Q: The target is lysozyme from Pseudomonadota: MTALAHAMALIRRWEGCRLVAYKCPAGIWTIGWGSTGPGIAEGVRWTQAQADERLARDVEKFMVGVRKLLRRPVTEAQLGAMTSLAYNIGIGAFGSSTLLRLFNAGQTDLAAAQFAVWRRAGGKVLQGLVNRRADERRVFEGGA

The starting binder is a nanobody, numbered sequentially along its chain: EVQLVESGGGLVQAGGSLRLSCVASGITLDGDNMAWYRQPPGNERDWVATIFEDITLYADSVKGRFTVSRDNAKNTLYLQMNSLEPEDTATYYCWDEEYSIWGQGTLVTVSS

Co-folded model of the target and the binder:
């Protein structure tokens, strides 16, 4: 199973898909599997195929960004899990993460434990994020 | 209302030592991944050291000279800096990874 397939499976499991643009809690126009950016505004509608195609392109972009930060060989599952995390928390936060530093230092088991760090929204622990991080960790460790 | 406040910066001669402190309010540091970063004049912010649980990590440029530690009872993170070099001149920032918050920074100037 490719890194892209791992990442997309995780994202689809934990993200909702909406085919009519909506404002996220931060006030940003959002559509599909959580897509934002140019051309996404009030009144925009997508087909399921458009949402899926955009997700694949967005995830590939995040995966390129993650790969540039890695300094050691990575498995497809590891890259997929880290890409799923970076998609959710942002490439900047991933780039500053203890997870990344431990992975690059060859401390892969300790890096796996670091998925649990990103469990908060608005200062509060959300069980959905706790569960999502555990799922990403399981994939990183070679589970399905 | 969550704050990190650094202190202990100043001017020091090369070869000298300083201890930086970062006091947290509005949160408890216990169990959080914490880090020190520094921003040399005119440059980007660079990672210095991380502490989580009983584990510490250091950038190669400071390994063996700097020690990160924390005192959970005082809700304070420390950076002990020994054998300081002019290249260590920077504003030093405390960071809590769990909350993604930065302190205001404390300036360290190492003169030759």
């Amino acid at each position: 199973m490719t890194a892209l397939a791992h990442a997309m499976a995780l994202i689809r499991r934990w993200e909702g898909c909406r085919l009519v643009a909506y404002k996220c809690p931060a006030g940003i126009w959002t559509i599909g599997w959580g897509s934002t950016g140019p051309g996404i505004a009030e009144g925009v509608r997508w087909t399921q195929a458009q949402a899926d195609e955009r997700l694949a392109r967005d995830v590939e972009k995040f995966m390129v960004g993650v790969r540039k930060l890695l300094r050691r060989p990575v498995t497809e599952a590891q890259l997929g899990a880290m890409t799923s995390l970076a998609y959710n928390i942002g490439i900047g936060a991933f780039g500053s993460s203890t997870l990344l530093r431990l992975f690059n230092a060859g401390q892969t088991d300790l890096a796996a434990a670091q998925f649990a760090v990103w469990r908060r929204a608005g200062g509060k622990v959300l069980q959905g994020l706790v569960n999502r991080r555990a799922d990403e960790r399981r994939v990183f460790e070679g589970g399905a | 209302e969550v704050q990190l406040v650094e202190s202990g910066g100043g001017l020091v001669q090369a070869g000298g030592s300083l201890r930086l402190s970062c006091v947290a309010s509005g949160i408890t540091l216990d169990g959080d991944n914490m880090a020190w970063y520094r921003q040399p004049p005119g440059n980007e912010r660079d990672w210095v050291a991380t502490i989580f649980e009983d584990i510490t990590l250091y950038a190669d440029s400071v390994k063996g000279r700097f020690t990160v530690s924390r005192d959970n009872a005082k809700n304070t993170l420390y950076l002990q800096m020994n054998s300081l070099e002019p290249e260590d001149t920077a504003t030093y920032y405390c960071w809590d990874e769990e909350y993604s918050i930065w302190g205001q920074g404390t300036l360290v100037t190492v003169s030759s």

A: All structures and binding outcomes here come from computation, not from experiment.

Q: What does Glu97Asp do in the binder's CDR3?

A: It ranks about level with the start, which remains the running best. Aspartate keeps glutamate's hydrogen bonds to the side chain and backbone of target Thr98. Being shorter, it gives up packing against Val117 and Trp118, but its backbone hydrogen-bonds to Trp118. Binder Tyr99 loses its bond to target Arg120 while other packing appears, so gains and losses may cancel.

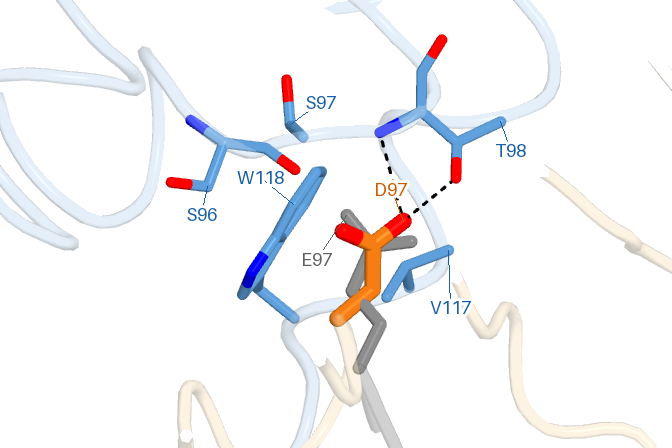
Glu97Asp near target Thr98, Val117 and Trp118, with the old side chain gray, the new one orange and target residues blue. These views use one predicted model apiece and draw its polar contacts as dashes; only those that persist from model to model count as bonds in the text.

Q: And Glu97Arg?

A: It ranks far lower, and no reliable binding mode emerges. A long, positive side chain probably cannot replace a carboxylate that accepts hydrogen bonds from target Thr98.

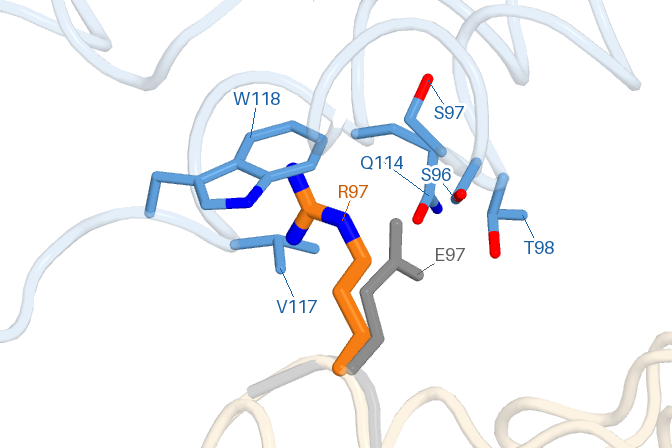
Glu97Arg laid onto the earlier design's pose, near target Thr98, Gln114 and Trp118.

Q: What about Glu97Asp + Glu98Ile, both in CDR3?

A: The pair is computed to be strongly unfavorable, leaving the binder's placement uncertain. Binder Glu98 lay against target Val117 and formed a salt bridge with Arg119. Since Asp97 alone is tolerated, suspicion falls on the branched, nonpolar isoleucine or on the combination.

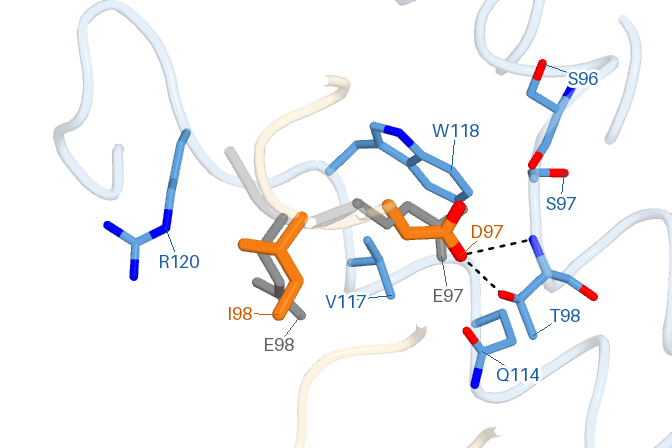
Glu97Asp + Glu98Ile near target Thr98, Val117 and Arg120.

Q: How does Thr50Gln in CDR2 fare?

A: It is a poorer predicted binder. Threonine rests against target Thr98; glutamine keeps that contact and adds hydrogen bonds to Thr98 and Arg101. The contacts do not explain the decline, though confining a longer, flexible polar group may cost more than its bonds return.

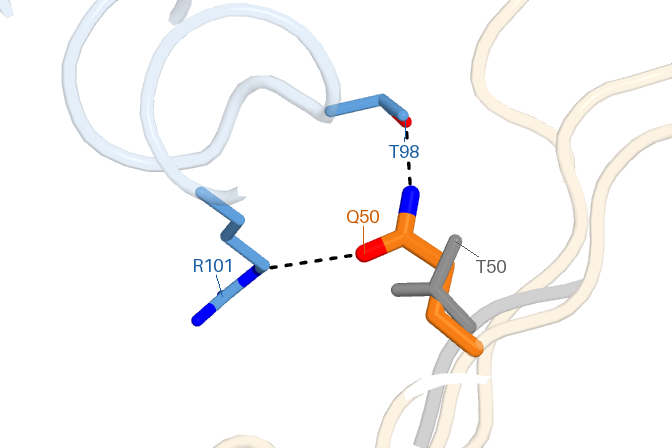
Thr50Gln beside target Thr98 and Arg101.

Q: What happens with Tyr99Trp in CDR3?

A: Predicted binding is essentially unchanged, and the start stays the running best. Tyrosine lies against target Arg120 and hydrogen-bonds to it, whereas tryptophan only grazes Arg120 and Gly123. New packing, of binder Tyr37 against target Ser96 and binder Leu57 against target Arg101, may compensate.

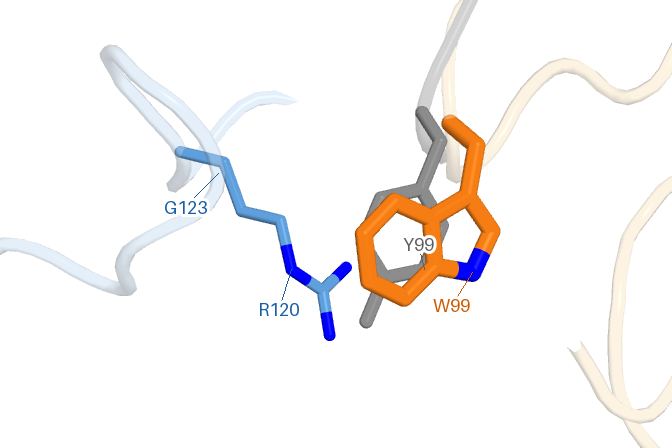
Tyr99Trp beside target Arg120 and Gly123.

Q: What about Met34Leu + Ile55Val, in CDR1 and CDR2?

A: This step ranks higher and becomes the running best. Neither side chain at binder position 34 consistently touches the target, and the smaller valine drops isoleucine's contact with target Leu110. Binder Phe52 also leaves target Gln114, while binder Tyr37 and Leu57 settle against target Ser96 and Arg101. The benefit may be indirect, and neither swap can be credited separately.

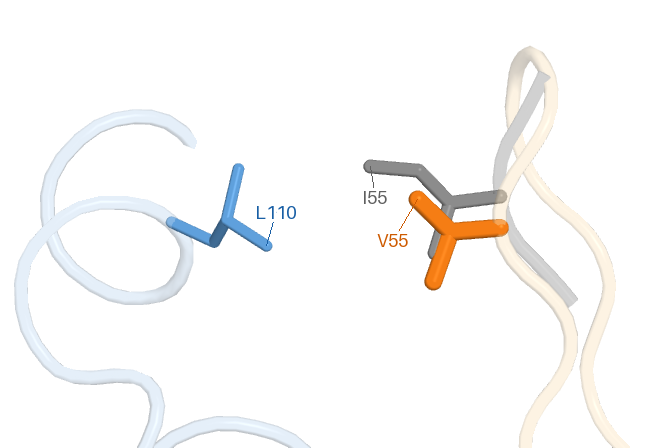
Ile55Val beside target Leu110.

Q: And Glu98Asp in CDR3?

A: It is predicted to boost binding and is carried forward. The shorter acid gives up the salt bridge with target Arg119 and merely brushes Val117 and Arg120. Next door, however, binder Glu97 gains a hydrogen bond to target Trp118. Shortening position 98 may let its neighbor sit better.

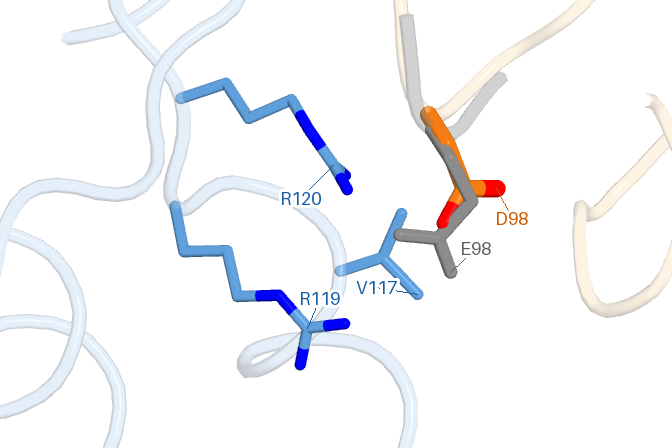
Glu98Asp near target Val117, Arg119 and Arg120.

Q: What does Phe52Val + Glu97Asp do across CDR2 and CDR3?

A: It is predicted to bind much more weakly than the running best. The phenylalanine ring covers target Thr98 and Leu102, but valine reaches only Thr98. Asp97 keeps its bonds to Thr98 yet loses Val117 and Trp118, and binder Asn33 no longer hydrogen-bonds to Thr98. Both swaps thin the interface, and this step cannot divide the blame.

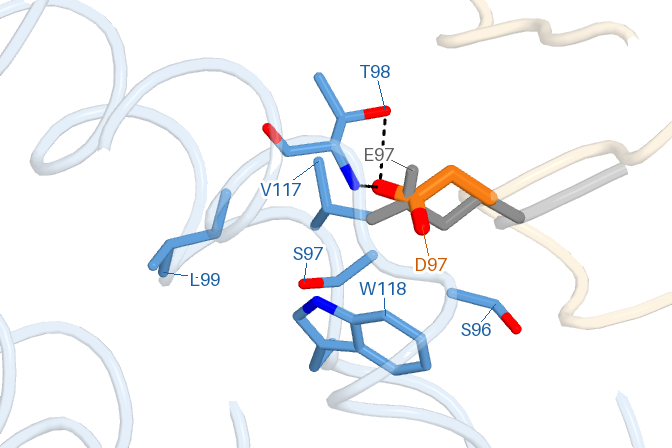
Glu97Asp near target Thr98, Val117 and Trp118.

Q: How about Phe52His + Trp95Gln, in the same loops?

A: The design ranks far lower, with no dependable model of the complex. Binder Phe52 covered target Thr98 and Leu102, while binder Trp95 lay against target Ser96 and hydrogen-bonded to its backbone. Smaller, more polar replacements plausibly bury this helical surface poorly, though their separate effects are unknown.

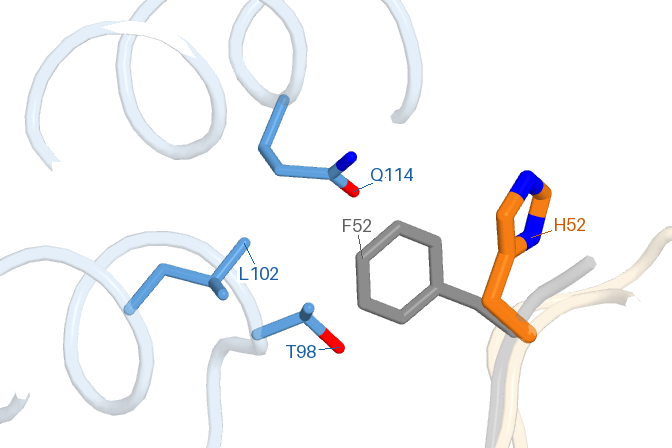
Phe52His laid onto the earlier design's pose, near target Thr98, Leu102 and Gln114.

Q: What comes of Glu97Thr?

A: It is computed to be highly unfavorable, and the binder cannot be placed with confidence. Threonine is short, branched and neutral. It probably cannot reproduce glutamate's hydrogen bonds to target Thr98 and Trp118, or its reach to Val117.

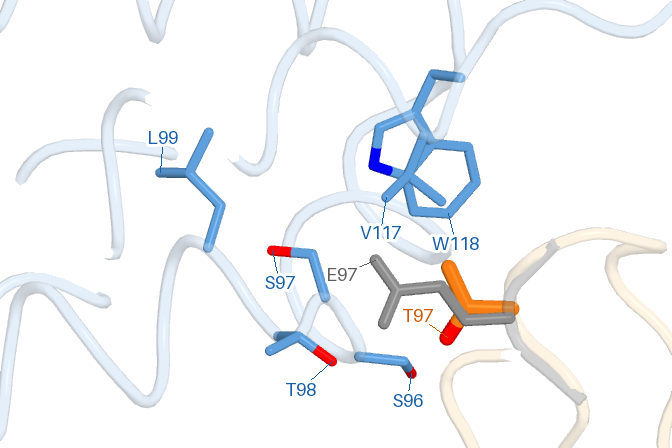
Glu97Thr laid onto the earlier design's pose, near target Thr98, Val117 and Trp118.

Q: And Asn33Tyr in CDR1?

A: It is a far poorer predicted binder, without a trustworthy docked structure. Asparagine's compact amide hydrogen-bonds to target Thr98 and Gln114, bridging them. A bulky ring likely crowds that space and disrupts the bridge.

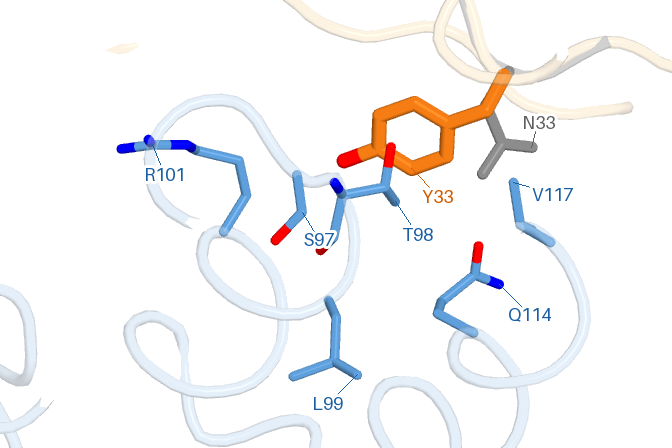
Asn33Tyr laid onto the earlier design's pose, near target Thr98, Arg101 and Gln114.

Q: What does Glu97Asp do alone on the current running best?

A: Here it ranks lower. Aspartate still bonds to target Thr98 but loses Val117 and Trp118. Binder Asn33 also loses its bond to Thr98, and binder Leu57 leaves target Arg101. Glutamate now has a Trp118 hydrogen bond to forfeit, which may explain why a once neutral swap is costly. The drop is smaller than with Phe52Val included, suggesting that the ring at 52 matters too.

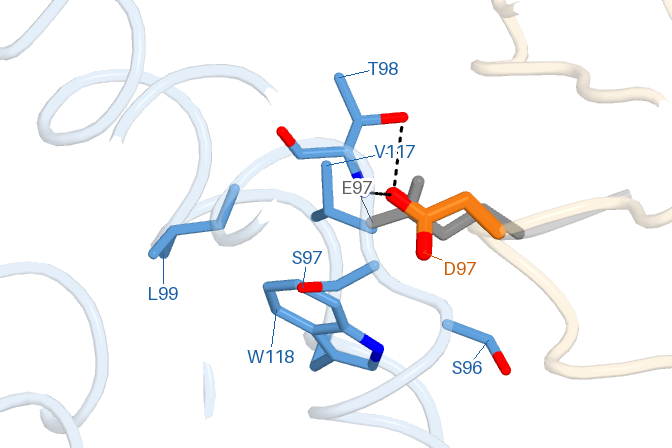
Glu97Asp beside target Ser97, Thr98, Val117 and Trp118.

Q: What about Thr50Ala + Tyr99Ser, in CDR2 and CDR3?

A: Together they are predicted to diminish binding sharply, and the complex is too uncertain to show new contacts. Binder Thr50 only skimmed target Thr98 and Arg101, while binder Tyr99 lay against target Arg120 and hydrogen-bonded to it. Both side chains shrink, and either loss could contribute.

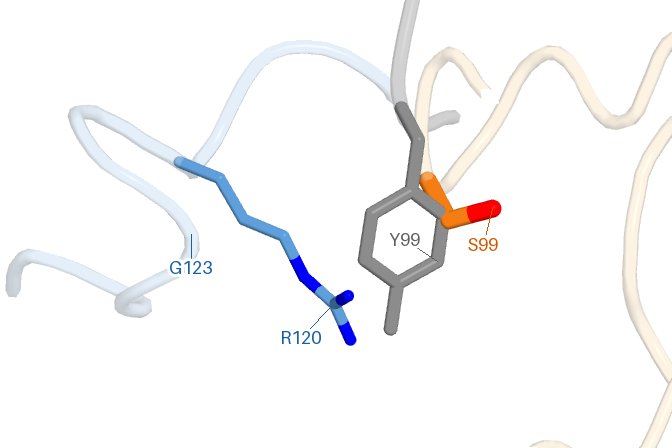
Tyr99Ser near target Arg120 and Gly123.

Q: How does Trp95Thr in CDR3 compare?

A: It is predicted to bind more weakly. Tryptophan lies over target Ser96 and bonds to its backbone, while threonine makes no lasting contact. Binder Tyr37, Leu57 and Glu97 also lose packing, against target Ser96, Arg101 and Ser97 respectively. A Tyr37 hydrogen bond to Arg101 and a salt bridge from binder Asp98 to target Arg119 appear, but seem not to make up for the ring.

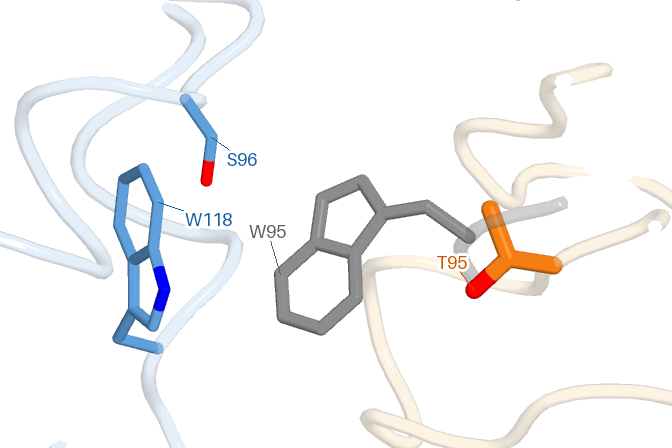
Trp95Thr near target Ser96 and Trp118.

Q: And Val55Lys in CDR2?

A: It is a better predicted binder and takes over as the running best. Valine has no persistent contact, whereas lysine reaches target Leu110. Its hydrocarbon stem can plausibly rest on the leucine while the charged tip stays in water. Isoleucine touched Leu110 too, so that contact may be only part of the reason.

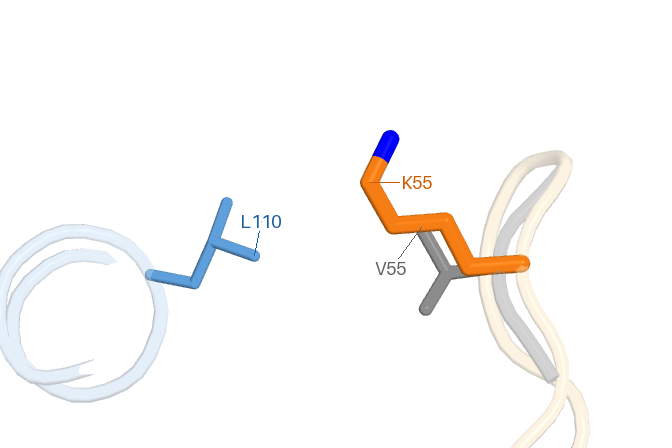
Val55Lys beside target Leu110.

Q: What does Tyr99Ser do by itself?

A: It is computed to be unfavorable. Serine loses tyrosine's packing and hydrogen bond with target Arg120. Binder Asp32 forms a salt bridge with that arginine instead, but binder Glu97 loses its bond to target Trp118, and binder Tyr37 and Trp102 stop pressing against target Ser96. Since tryptophan was tolerated at 99, aromatic bulk may matter more than the hydroxyl.

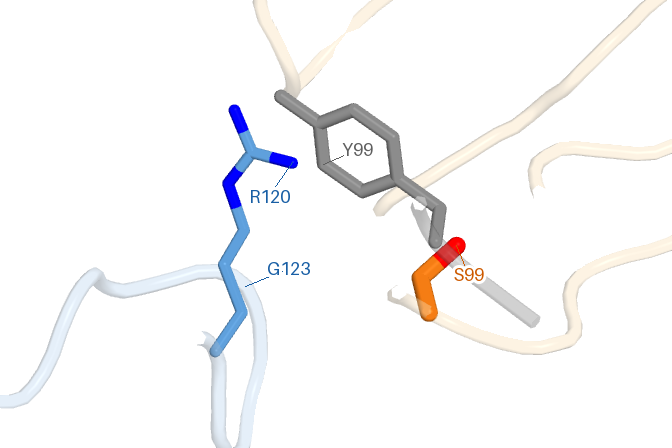
Tyr99Ser beside target Arg120 and Gly123.

Q: What about Asp98Asn in CDR3?

A: The ranking hardly moves, so Asp98 stays. Aspartate is only in glancing contact with target Val117 and Arg120. The similarly sized amide rests against Val117, while binder Trp102 loses touch with target Ser96. Negative charge appears dispensable at this position.

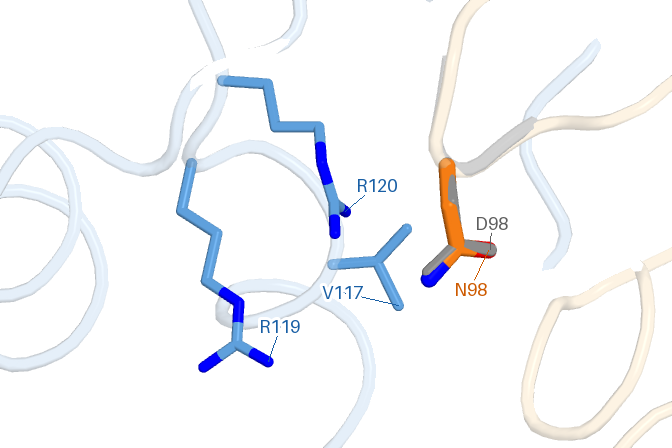
Asp98Asn near target Val117, Arg119 and Arg120.

Q: And Ser100Gly in CDR3?

A: It is computed to be about neutral and is not kept. Serine just grazes target Trp118, and glycine has no regular contact, so there seems to be little to lose.

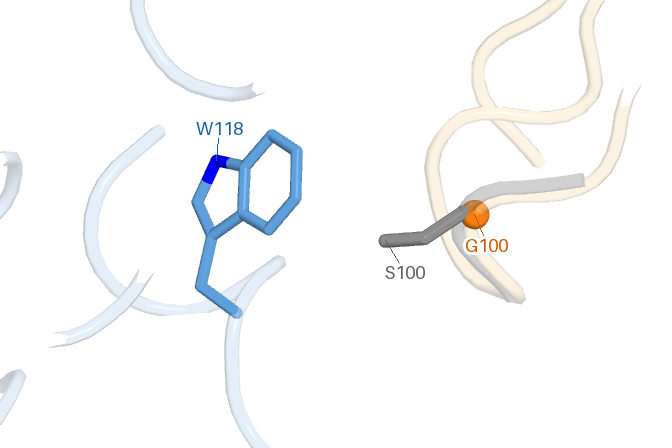
Ser100Gly near target Trp118.

Q: Which design is best overall?

A: The one carrying Met34Leu + Ile55Lys + Glu98Asp relative to the start. It ranks far higher than the starting nanobody, and its interface is modelled with confidence.

Its sequence is: EVQLVESGGGLVQAGGSLRLSCVASGITLDGDNLAWYRQPPGNERDWVATIFEDKTLYADSVKGRFTVSRDNAKNTLYLQMNSLEPEDTATYYCWDEDYSIWGQGTLVTVSS

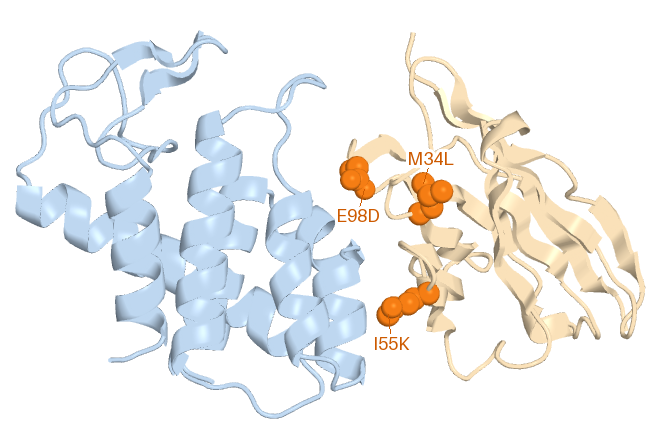
The whole final complex, with the target pale blue, the binder pale orange and side chains that differ from the start as orange spheres.

Q: What does this target want from a binder?

A: The predictions favor a polar anchor at target Thr98, surrounded by aromatic packing. Binder position 97 does best with an acid, preferably glutamate, which bonds to Thr98 and reaches Val117 and Trp118. Position 33 suits a compact amide linking target Thr98 and Gln114.

Around that anchor, the models favor binder Trp95 over target Ser96, binder Phe52 over target Thr98 and Leu102, and a large aromatic at binder position 99 near target Arg120. Framework residues contribute as well: binder Tyr37 and Trp102 meet target Ser96, and binder Trp47 joins CDR2's Leu57 against target Arg101. At the edges, lysine at binder position 55 and a short polar residue at 98 are preferred.

The predictions argue against arginine or threonine at binder position 97, tyrosine at 33, glutamine at 50, and small replacements for the rings at 95, 99 and probably 52. An added hydrogen bond or salt bridge does not guarantee tighter predicted binding, and a swap that is neutral in one design can be costly in another.